The target is an M48 peptidase domain-containing protein from Candidatus Methanodesulfokores washburnensis, possibly represented here by a single domain. Its binding site is a largely helical surface with an adjoining loop, and the binder is an antibody Fv.

Target sequence: MIRPGKVFLSILQEEFTEELLKGLAHEFHHAGALYWLNRNQKLKALKSSDEHARMLAEIFTYFVTEGLANWYFSLSRLKLLPDVENRMERIKRLEEEMPQLIKTTEQLLEWICEHHEPIEDIRALFNSLSMDTSGYGIPAGHFLSGRMVGIMDNSNVSREEIIELVKHPFNFFDLYNKVAPENIKLNAALLEKIRSKIEEWTE

Starting design: VH: QVQLVQSGAEVKKPGASVKVSCKASGYNFLPYLIHWVRQAPGQGLEWMGWILPRLNSTNFAQIFQGRVTLTRDTSISTAYMDLNRLKSDDTAVYYCAREDPKETSGGYKGMSVWGAGTTVTVSS VL: DIQMTQSPSSLSASVGDRVTITCQASQDISNYLNWYQQQPGKAPKLLIYDATSLHTGVPSRFSGSGSGTDFTFTISSLQPEDIGTYYCQQRYSPITFGGGTKLEIK

Folding the sequences together gives this model.
Amino acid sequence: MIRPGKVFLSILQEEFTEELLKGLAHEFHHAGALYWLNRNQKLKALKSSDEHARMLAEIFTYFVTEGLANWYFSLSRLKLLPDVENRMERIKRLEEEMPQLIKTTEQLLEWICEHHEPIEDIRALFNSLSMDTSGYGIPAGHFLSGRMVGIMDNSNVSREEIIELVKHPFNFFDLYNKVAPENIKLNAALLEKIRSKIEEWTE
Amino acid sequence: QVQLVQSGAEVKKPGASVKVSCKASGYNFLPYLIHWVRQAPGQGLEWMGWILPRLNSTNFAQIFQGRVTLTRDTSISTAYMDLNRLKSDDTAVYYCAREDPKETSGGYKGMSVWGAGTTVTVSS
Amino acid sequence: DIQMTQSPSSLSASVGDRVTITCQASQDISNYLNWYQQQPGKAPKLLIYDATSLHTGVPSRFSGSGSGTDFTFTISSLQPEDIGTYYCQQRYSPITFGGGTKLEIK
Repeated sequence: MIRPGKVFLSILQEEFTEELLKGLAHEFHHAGALYWLNRNQKLKALKSSDEHARMLAEIFTYFVTEGLANWYFSLSRLKLLPDVENRMERIKRLEEEMPQLIKTTEQLLEWICEHHEPIEDIRALFNSLSMDTSGYGIPAGHFLSGRMVGIMDNSNVSREEIIELVKHPFNFFDLYNKVAPENIKLNAALLEKIRSKIEEWTE
Repeated sequence: QVQLVQSGAEVKKPGASVKVSCKASGYNFLPYLIHWVRQAPGQGLEWMGWILPRLNSTNFAQIFQGRVTLTRDTSISTAYMDLNRLKSDDTAVYYCAREDPKETSGGYKGMSVWGAGTTVTVSS
Repeated sequence: DIQMTQSPSSLSASVGDRVTITCQASQDISNYLNWYQQQPGKAPKLLIYDATSLHTGVPSRFSGSGSGTDFTFTISSLQPEDIGTYYCQQRYSPITFGGGTKLEIK
């Protein structure tokens, strides 16, 4: 995260394109989103609590930062990235898997709240979403979070309300659920449980 | 403790198919990659592919695409490798292996748990 | 695909010797390189991940170094139980192994 300025300097020696500008905007957006998230008091409280609370803070930070960046400034569509055909095939499969990605997110949140699983298994589940397991494609969570923001942006939710998630990260899933198709909504009772756990960990 | 138990040896004719199972125990099966690696007699290790059980997502070495299928049954914590249109040079020991993610969000720590291997012999 | 060239293909050494095995990647793989040992008739065993990190329970006589394209695996003082074949493995997809180094004890 500490190198976006060096990427910018290297690129200035080349012809600007729309795709180059999207890549630069993507990196600058990450920096802007992290400014607000690093100052959020409830996130700070979770990060200084136990491992499960820290994981929850990581998940909300991840969905807000990657969701906004990957919807508005998708690096996965840059022609400069290798293996374009493999990346497009992966995106096609991820679109078909949207309901399973939602179920995986629910399972991750449930495991954190109920302490049924060792922290190492919870970490493994989060990494299965947040990391590129193949080297060719987009991490499933990058696609998922970006698609969720896309659903919000393509609805009656205002862009200002979506961007304000950097100040109110714990609203991410509730805002998404307001407008998501029924088959890819998160379980409302689970979201209530998440709210209760956040209050417990931050008190 | 953490274990992967593989199905027994198979003898097949060219053109047939084989299905090797890998049953996981002692850990939660869903979030960990399961790799398949084979080793022909006297030869080195050859990576075939992986499956991520939670997402049913897979990746394959190009030489196996179209011939290999990786599946799992999450209710019994078991991964499967199917190889079709067998040839004599598919004679090998087939291993399953679990790869652990790093404790931080920085990737994976190698294949730390291996099955004992399943010998598949393809002979006319 | 990233090719892994491993040297030597075989070597013979005495108990107590320092043993060095090298692995070269056809392109920069950062530190995403693992080392495995396979004793005759057994499954491979992870020794080192991320080029330098010792897997749990692995004796400290084993070590790894390198980054980018050139990697080295070292046994500081060879023991009789170290017989076997050693493999490097890079982690980008598709995953590839080196050709192996067969280690024999004199």

All structures and outcomes are computational predictions, none confirmed by experiment. Residues are numbered sequentially along each chain rather than by an antibody convention; those marked heavy or light, and all substitutions, belong to the binder, and the rest to the target. Each mutant is compared with its parent, the best design up to that point.

## Heavy L52N/L55Y

In CDR-H2, heavy L52 rests against target S128 and heavy L55 against L101. The predicted affinity conferred by L52N/L55Y trails that of the parent, here the starting design. The mutant cannot be placed reliably on the target. A polar amide and a bulky ring may suit these surfaces less well than leucines, although their effects cannot be separated.

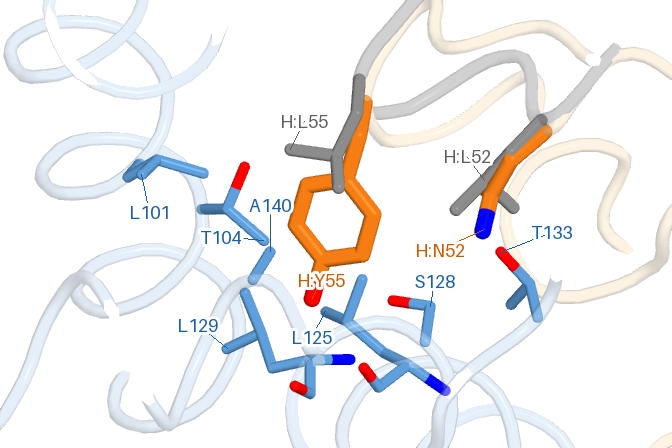
Heavy L52N/L55Y overlaid on the parent pose near target L101 and S128, with old side chains gray, new ones orange and target residues blue. Only one of the repeated predictions is pictured each time, with dashes for its possible hydrogen bonds; the text goes by what most predictions agree on, which may be fewer bonds.

## Heavy L33Y/T104D

Neither heavy L33 in CDR-H1 nor heavy T104 in CDR-H3 touches the target consistently. Modelling finds L33Y/T104D strongly beneficial, and it becomes the parent. Heavy Y33 reaches target T133, while heavy D104 grazes R123. Heavy Y108 gains a hydrogen bond to the N127 backbone, and heavy E103 loses its backbone bond to R123. The ring's longer reach and an acid near arginine are both plausible contributors.

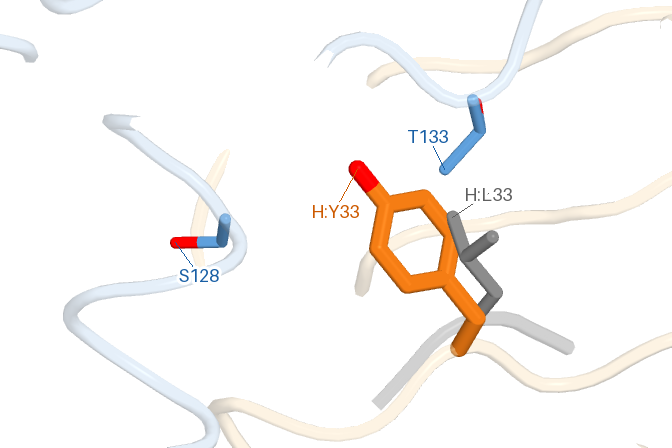
Heavy L33Y beside target S128 and T133.

## Light R91L

Light R91, in CDR-L3, makes only glancing contact with target T133. With R91L, the complex is expected to be much less stable, and the parent is retained. No dependable binding mode emerges. So slight a contact hardly explains the loss, though arginine's length and hydrogen-bonding capacity may matter beside this loop.

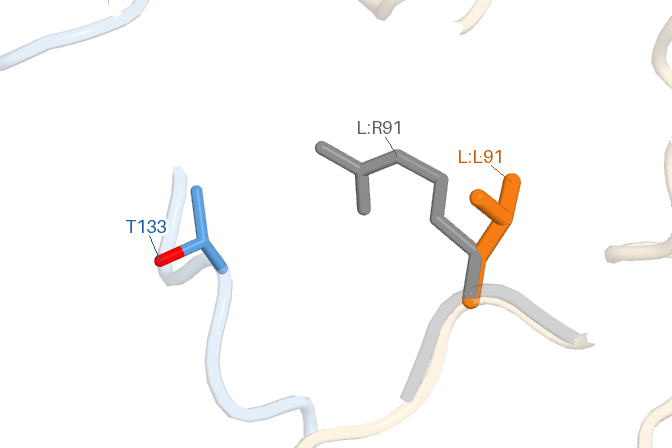
Light R91L overlaid on the parent pose near target T133.

## Heavy L30I and light R91H

Heavy L30 in CDR-H1 brushes target Q107, as light R91 does T133. Together, heavy L30I and light R91H reduce predicted binding and are not kept. Heavy I30 still brushes Q107, but light H91 makes no lasting contact, and light S93 leaves S134. Histidine, like leucine, may be too short here, although L30I could share responsibility.

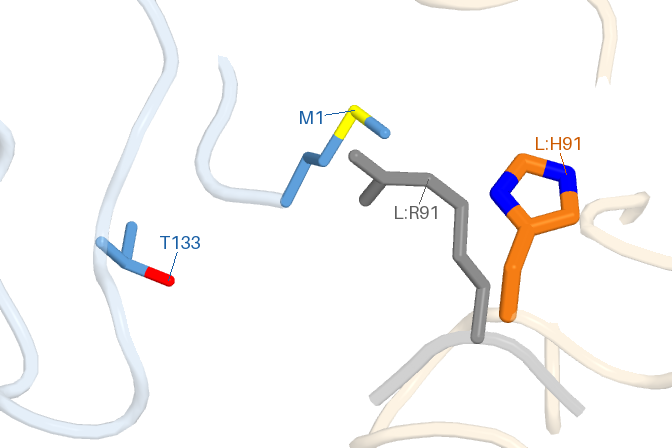
Light R91H with target M1 and T133.

## Heavy E99L

Heavy E99, at the base of CDR-H3, has no persistent target contact. The computed affinity of E99L exceeds that of the parent, and the substitution is carried forward. Heavy L99 lightly touches target T133. Leucine probably offers this threonine a more compatible surface, while removing a charge that could be costly to bury.

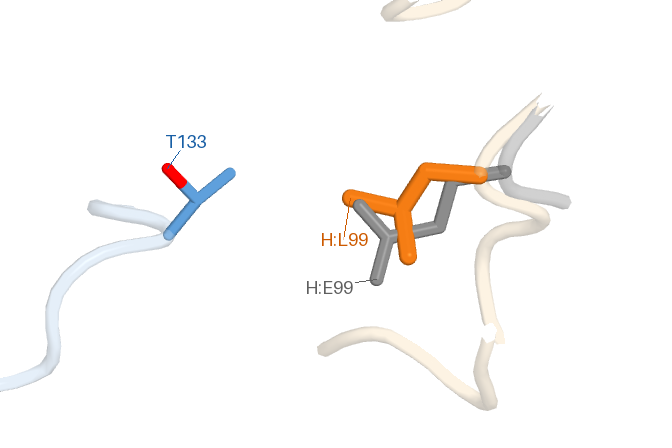
Heavy E99L beside target T133.

## Heavy Y108H

Heavy Y108 in CDR-H3 lies against target N127 and T133 and hydrogen-bonds to the N127 backbone. Y108H is predicted to be severely detrimental and is discarded. The mutant's position on the target is uncertain. Histidine's smaller ring presumably cannot reproduce tyrosine's combination of broad packing and a far-reaching hydroxyl.

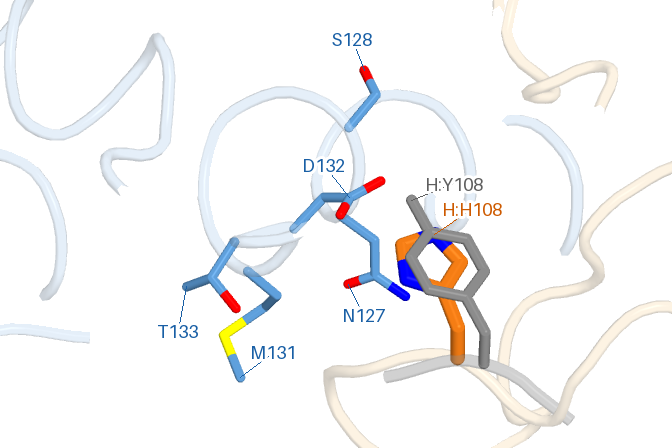
Heavy Y108H with target N127, S128, M131, D132 and T133.

## Light P94L

Light P94 in CDR-L3 makes no regular contact with the target. If the binder acquires P94L, the modelled complex becomes more stable, so this mutant is the new parent. Light L94 does not engage the target either. Elsewhere, heavy N28 gains a backbone hydrogen bond to D121, heavy P101 meets N127 and heavy Y108 meets D132, while light S93 releases S134 and heavy G107 loses its backbone bond to N127. The benefit seems indirect, perhaps because removing proline lets the loops settle differently.

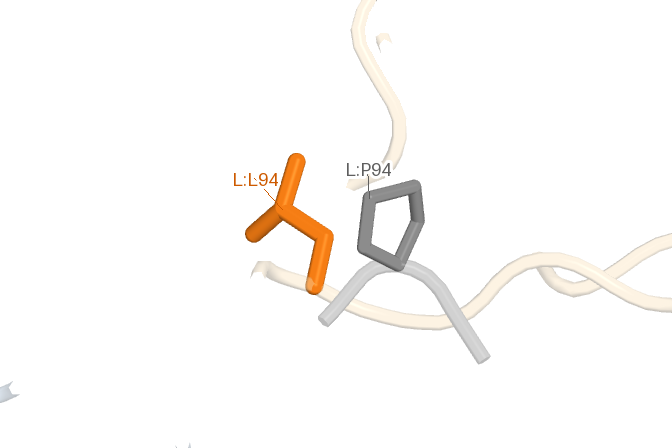
Light P94L, with no target residue near enough to draw.

## Heavy S105Q

Heavy S105 in CDR-H3 skims target N127. S105Q weakens predicted binding, leaving the parent in place. Heavy Q105 skims R123 instead. These marginal contacts do not explain the decline.

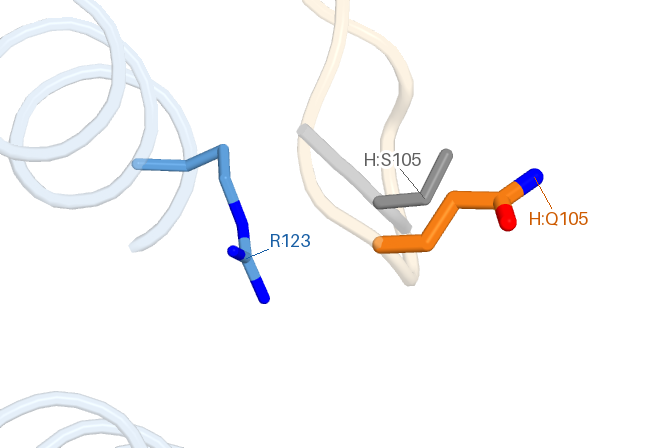
Heavy S105Q near target R123.

## Heavy R54Y

Heavy R54 in CDR-H2 hydrogen-bonds to target T104 and Q107 and leans on that threonine. The affinity expected from R54Y falls below that of the parent, which stands. Heavy Y54 covers target T104, Q107 and L125 and bonds to the K103 backbone, but arginine's hydrogen bonds are gone. Heavy N28 also loses W111 and its backbone bond to D121, and heavy L52 leaves S128. A flexible donor appears to suit this polar helix face better than a rigid ring.

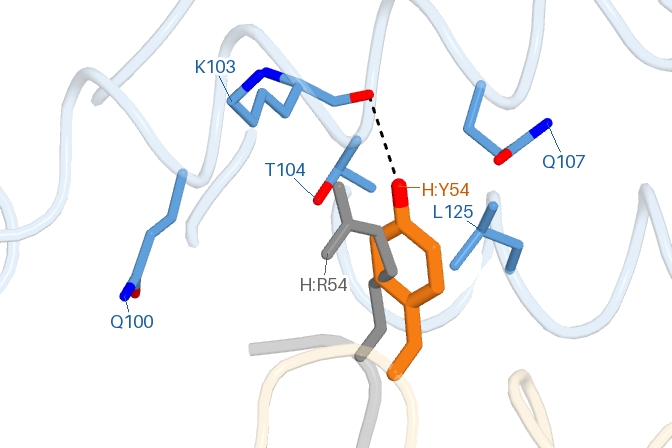
Heavy R54Y among target Q100, K103, T104, Q107 and L125.

## Heavy G106L/Y108A

In CDR-H3, heavy G106 grazes target N127 and M131, while heavy Y108 bonds to the N127 backbone and lies across N127, M131, D132 and T133. The computed effect of G106L/Y108A is highly unfavorable, and the pair is dropped. No credible placement is obtained. Removing the ring is a likely cause, given Y108H, but replacing glycine could also crowd or strain the loop.

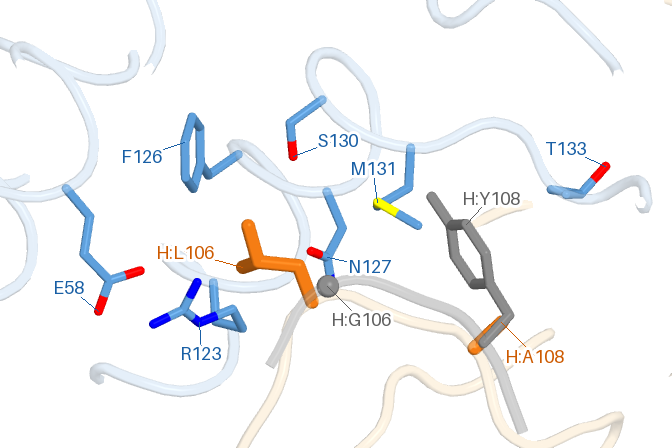
Heavy G106L/Y108A overlaid on the parent pose near target R123, N127, M131 and T133.

## Heavy E103P

Heavy E103 in CDR-H3 only just reaches target R123. With E103P, the complex is predicted to be less stable, and the parent is kept. Heavy P103 has no sustained contact. Heavy Y32 and heavy Y33 gain hydrogen bonds, but heavy R54 loses its bond to target T104 and heavy N28 its backbone bond to D121. Proline may constrain the loop unfavorably, and it removes an acid near R123.

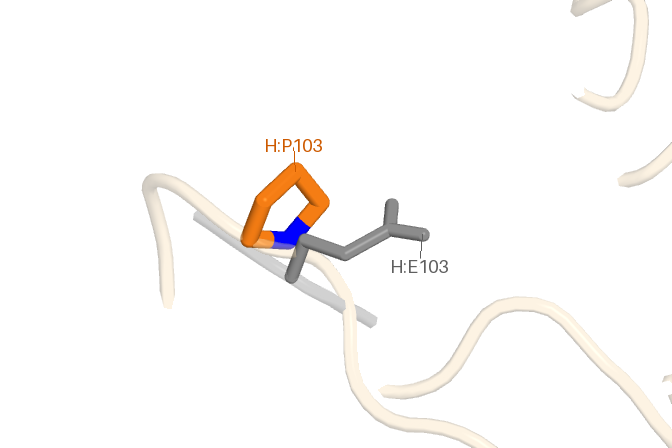
Heavy E103P, with no target residue within drawing range.

## Heavy R54Y/K109I

This mutant pairs a change at heavy R54, the hydrogen-bond partner of target T104 and Q107, with one at heavy K109, a CDR-H3 residue without stable contacts. R54Y/K109I lowers modelled binding and is set aside. Heavy Y54 sits as it does in the single mutant, heavy I109 stays off the target, and heavy N28 loses W111 and D121. K109I apparently cannot offset the arginine's loss.

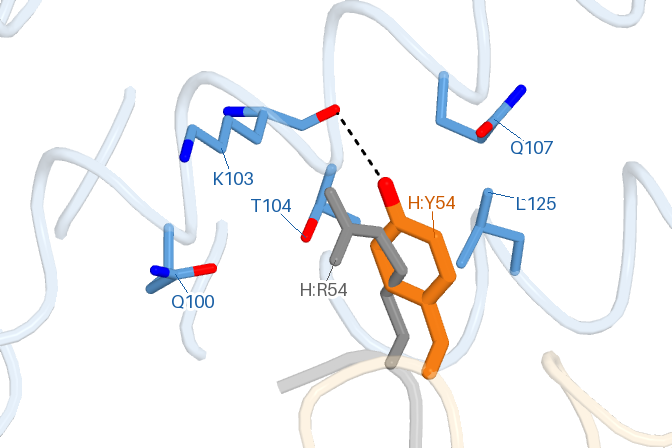
Heavy R54Y with target Q100, K103, T104, Q107 and L125.

## Heavy S57T/M111L

Neither heavy S57 in CDR-H2 nor heavy M111 in CDR-H3 engages the target steadily. The predicted affinity of S57T/M111L is lower than the parent's, so neither substitution is retained. Heavy T57 brushes target E97, and heavy L111 remains uninvolved. Heavy N28 loses D121, and heavy R54 its bond to target T104, suggesting that even conservative changes can disturb contacts elsewhere.

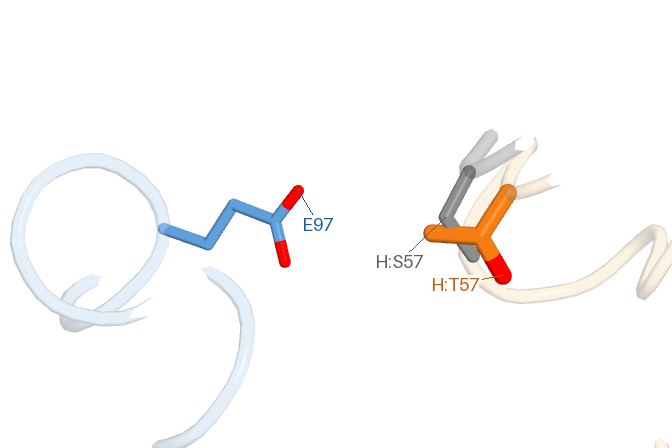
Heavy S57T near target E97.

## Heavy R54F/S57Y

Heavy R54 bonds to target T104 and Q107, whereas heavy S57 has no consistent partner. Modelling judges R54F/S57Y detrimental, and the parent remains. Heavy F54 lies against target K103, T104, Q107 and L125, and heavy Y57 meets E97 and hydrogen-bonds to R90. However, heavy L55 leaves L101 and heavy L99 leaves T133. As with R54Y, aromatic packing seems a poor exchange for arginine's hydrogen bonds, though S57Y may contribute.

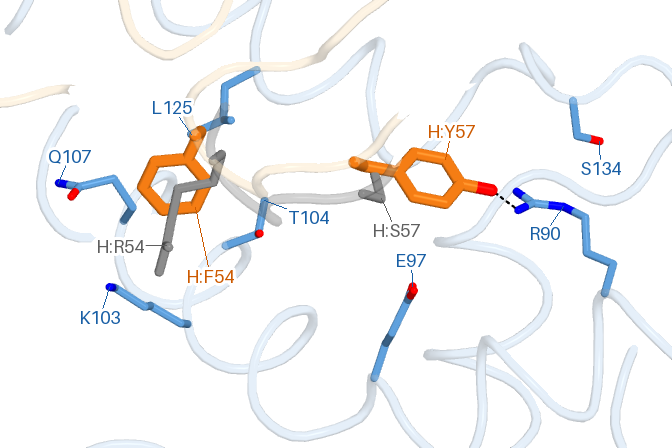
Heavy R54F/S57Y with target R90, E97, K103, T104, Q107 and L125.

## Heavy Y33P

Heavy Y33 in CDR-H1 rests against target T133. Should the binder acquire Y33P, a less stable complex is expected; the parent is therefore unchanged. Heavy P33 fails to hold the contact and the binder shifts, with heavy L99 and heavy Y108 also leaving T133 as CDR-H3 gains contacts with R123. The tyrosine probably helps seat the binder around T133, although proline's backbone constraint could matter too.

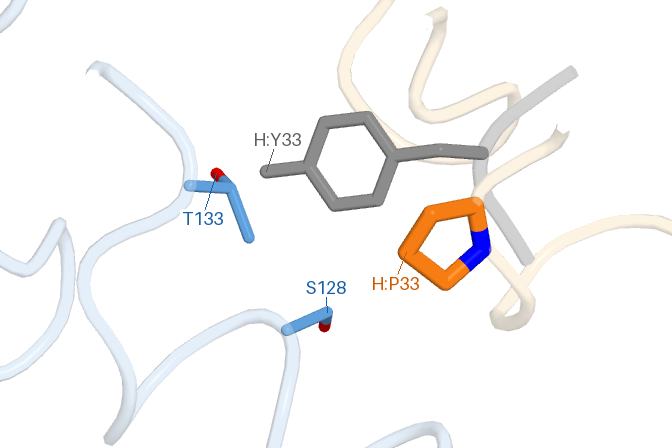
Heavy Y33P near target S128 and T133.

## Heavy S57T

Heavy S57, which lacks a lasting contact, is now changed alone. S57T sharply reduces predicted binding and is not adopted. Heavy T57 again brushes target E97, and heavy R54 again loses its bond to target T104; heavy L99 also leaves T133, and heavy P101 leaves N127. The branched side chain may perturb CDR-H2, but the contacts explain neither the size of the loss nor why it is milder alongside M111L.

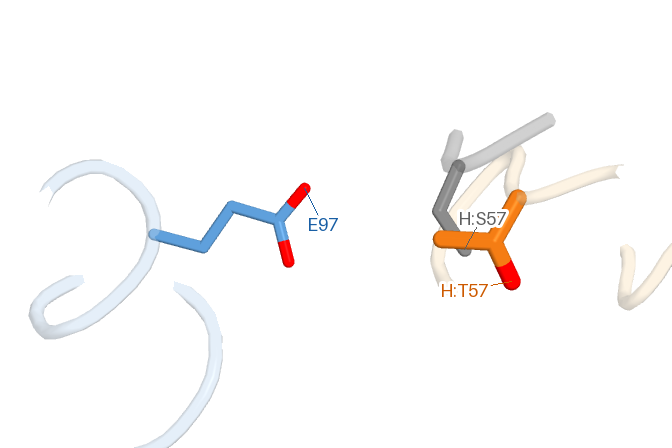
Heavy S57T beside target E97.

## Heavy Y108N

Heavy Y108 spans target N127, M131, D132 and T133 and bonds to the N127 backbone. The computed affinity of Y108N falls far short of the parent's, and the substitution is rejected. The mutant has no well-defined docking position. Asparagine can donate hydrogen bonds but, like histidine and alanine, lacks the reach and surface that this position appears to need.

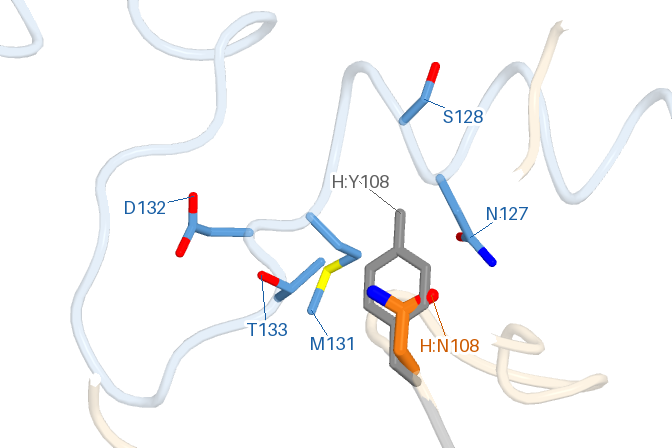
Heavy Y108N overlaid on the parent pose with target N127, S128, M131, D132 and T133.

## The resulting design and its interface

The best design carries heavy L33Y/E99L/T104D and light P94L. It is predicted to bind far better than the starting design, and its interface is modelled with confidence.

Final design: VH: QVQLVQSGAEVKKPGASVKVSCKASGYNFLPYYIHWVRQAPGQGLEWMGWILPRLNSTNFAQIFQGRVTLTRDTSISTAYMDLNRLKSDDTAVYYCARLDPKEDSGGYKGMSVWGAGTTVTVSS VL: DIQMTQSPSSLSASVGDRVTITCQASQDISNYLNWYQQQPGKAPKLLIYDATSLHTGVPSRFSGSGSGTDFTFTISSLQPEDIGTYYCQQRYSLITFGGGTKLEIK

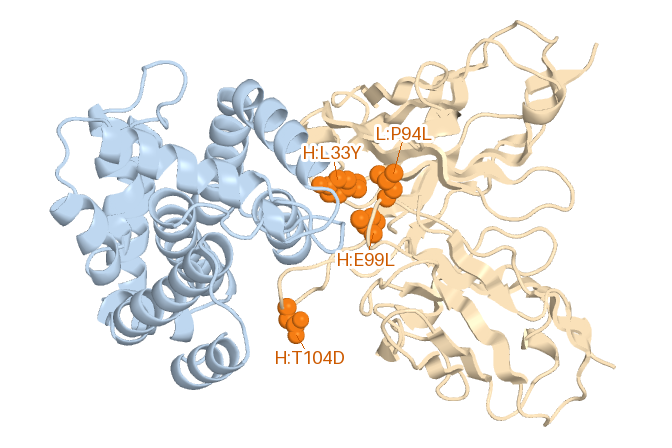
The final complex, with the target pale blue, the binder pale orange and side chains that differ from the start as orange spheres.

The predictions favor a binder that encloses target T133 and grips the neighboring helices. Around T133, they favor tyrosine at heavy 108 for packing and a hydrogen bond to the N127 backbone, a large ring at heavy 33, and leucine over glutamate at heavy 99. Arginine is preferred at light 91, where it bonds to the T133 backbone in the final model, while light Y32 and light Y92 cover G135.

On the helices, the predictions favor a long, flexible donor at heavy 54 for target T104 and Q107, flanked by leucines at heavy 52 and 55, which were tested only together. Heavy N28, P31, Y32 and P101 cover target W111, D121, A124, L125 and N127, though none was varied. Away from direct contact, leucine is preferred to proline at light 94. The predictions disfavor smaller residues at heavy 108 or light 91, aromatics at heavy 54, proline at heavy 33 or 103, threonine at heavy 57 and glutamine at heavy 105.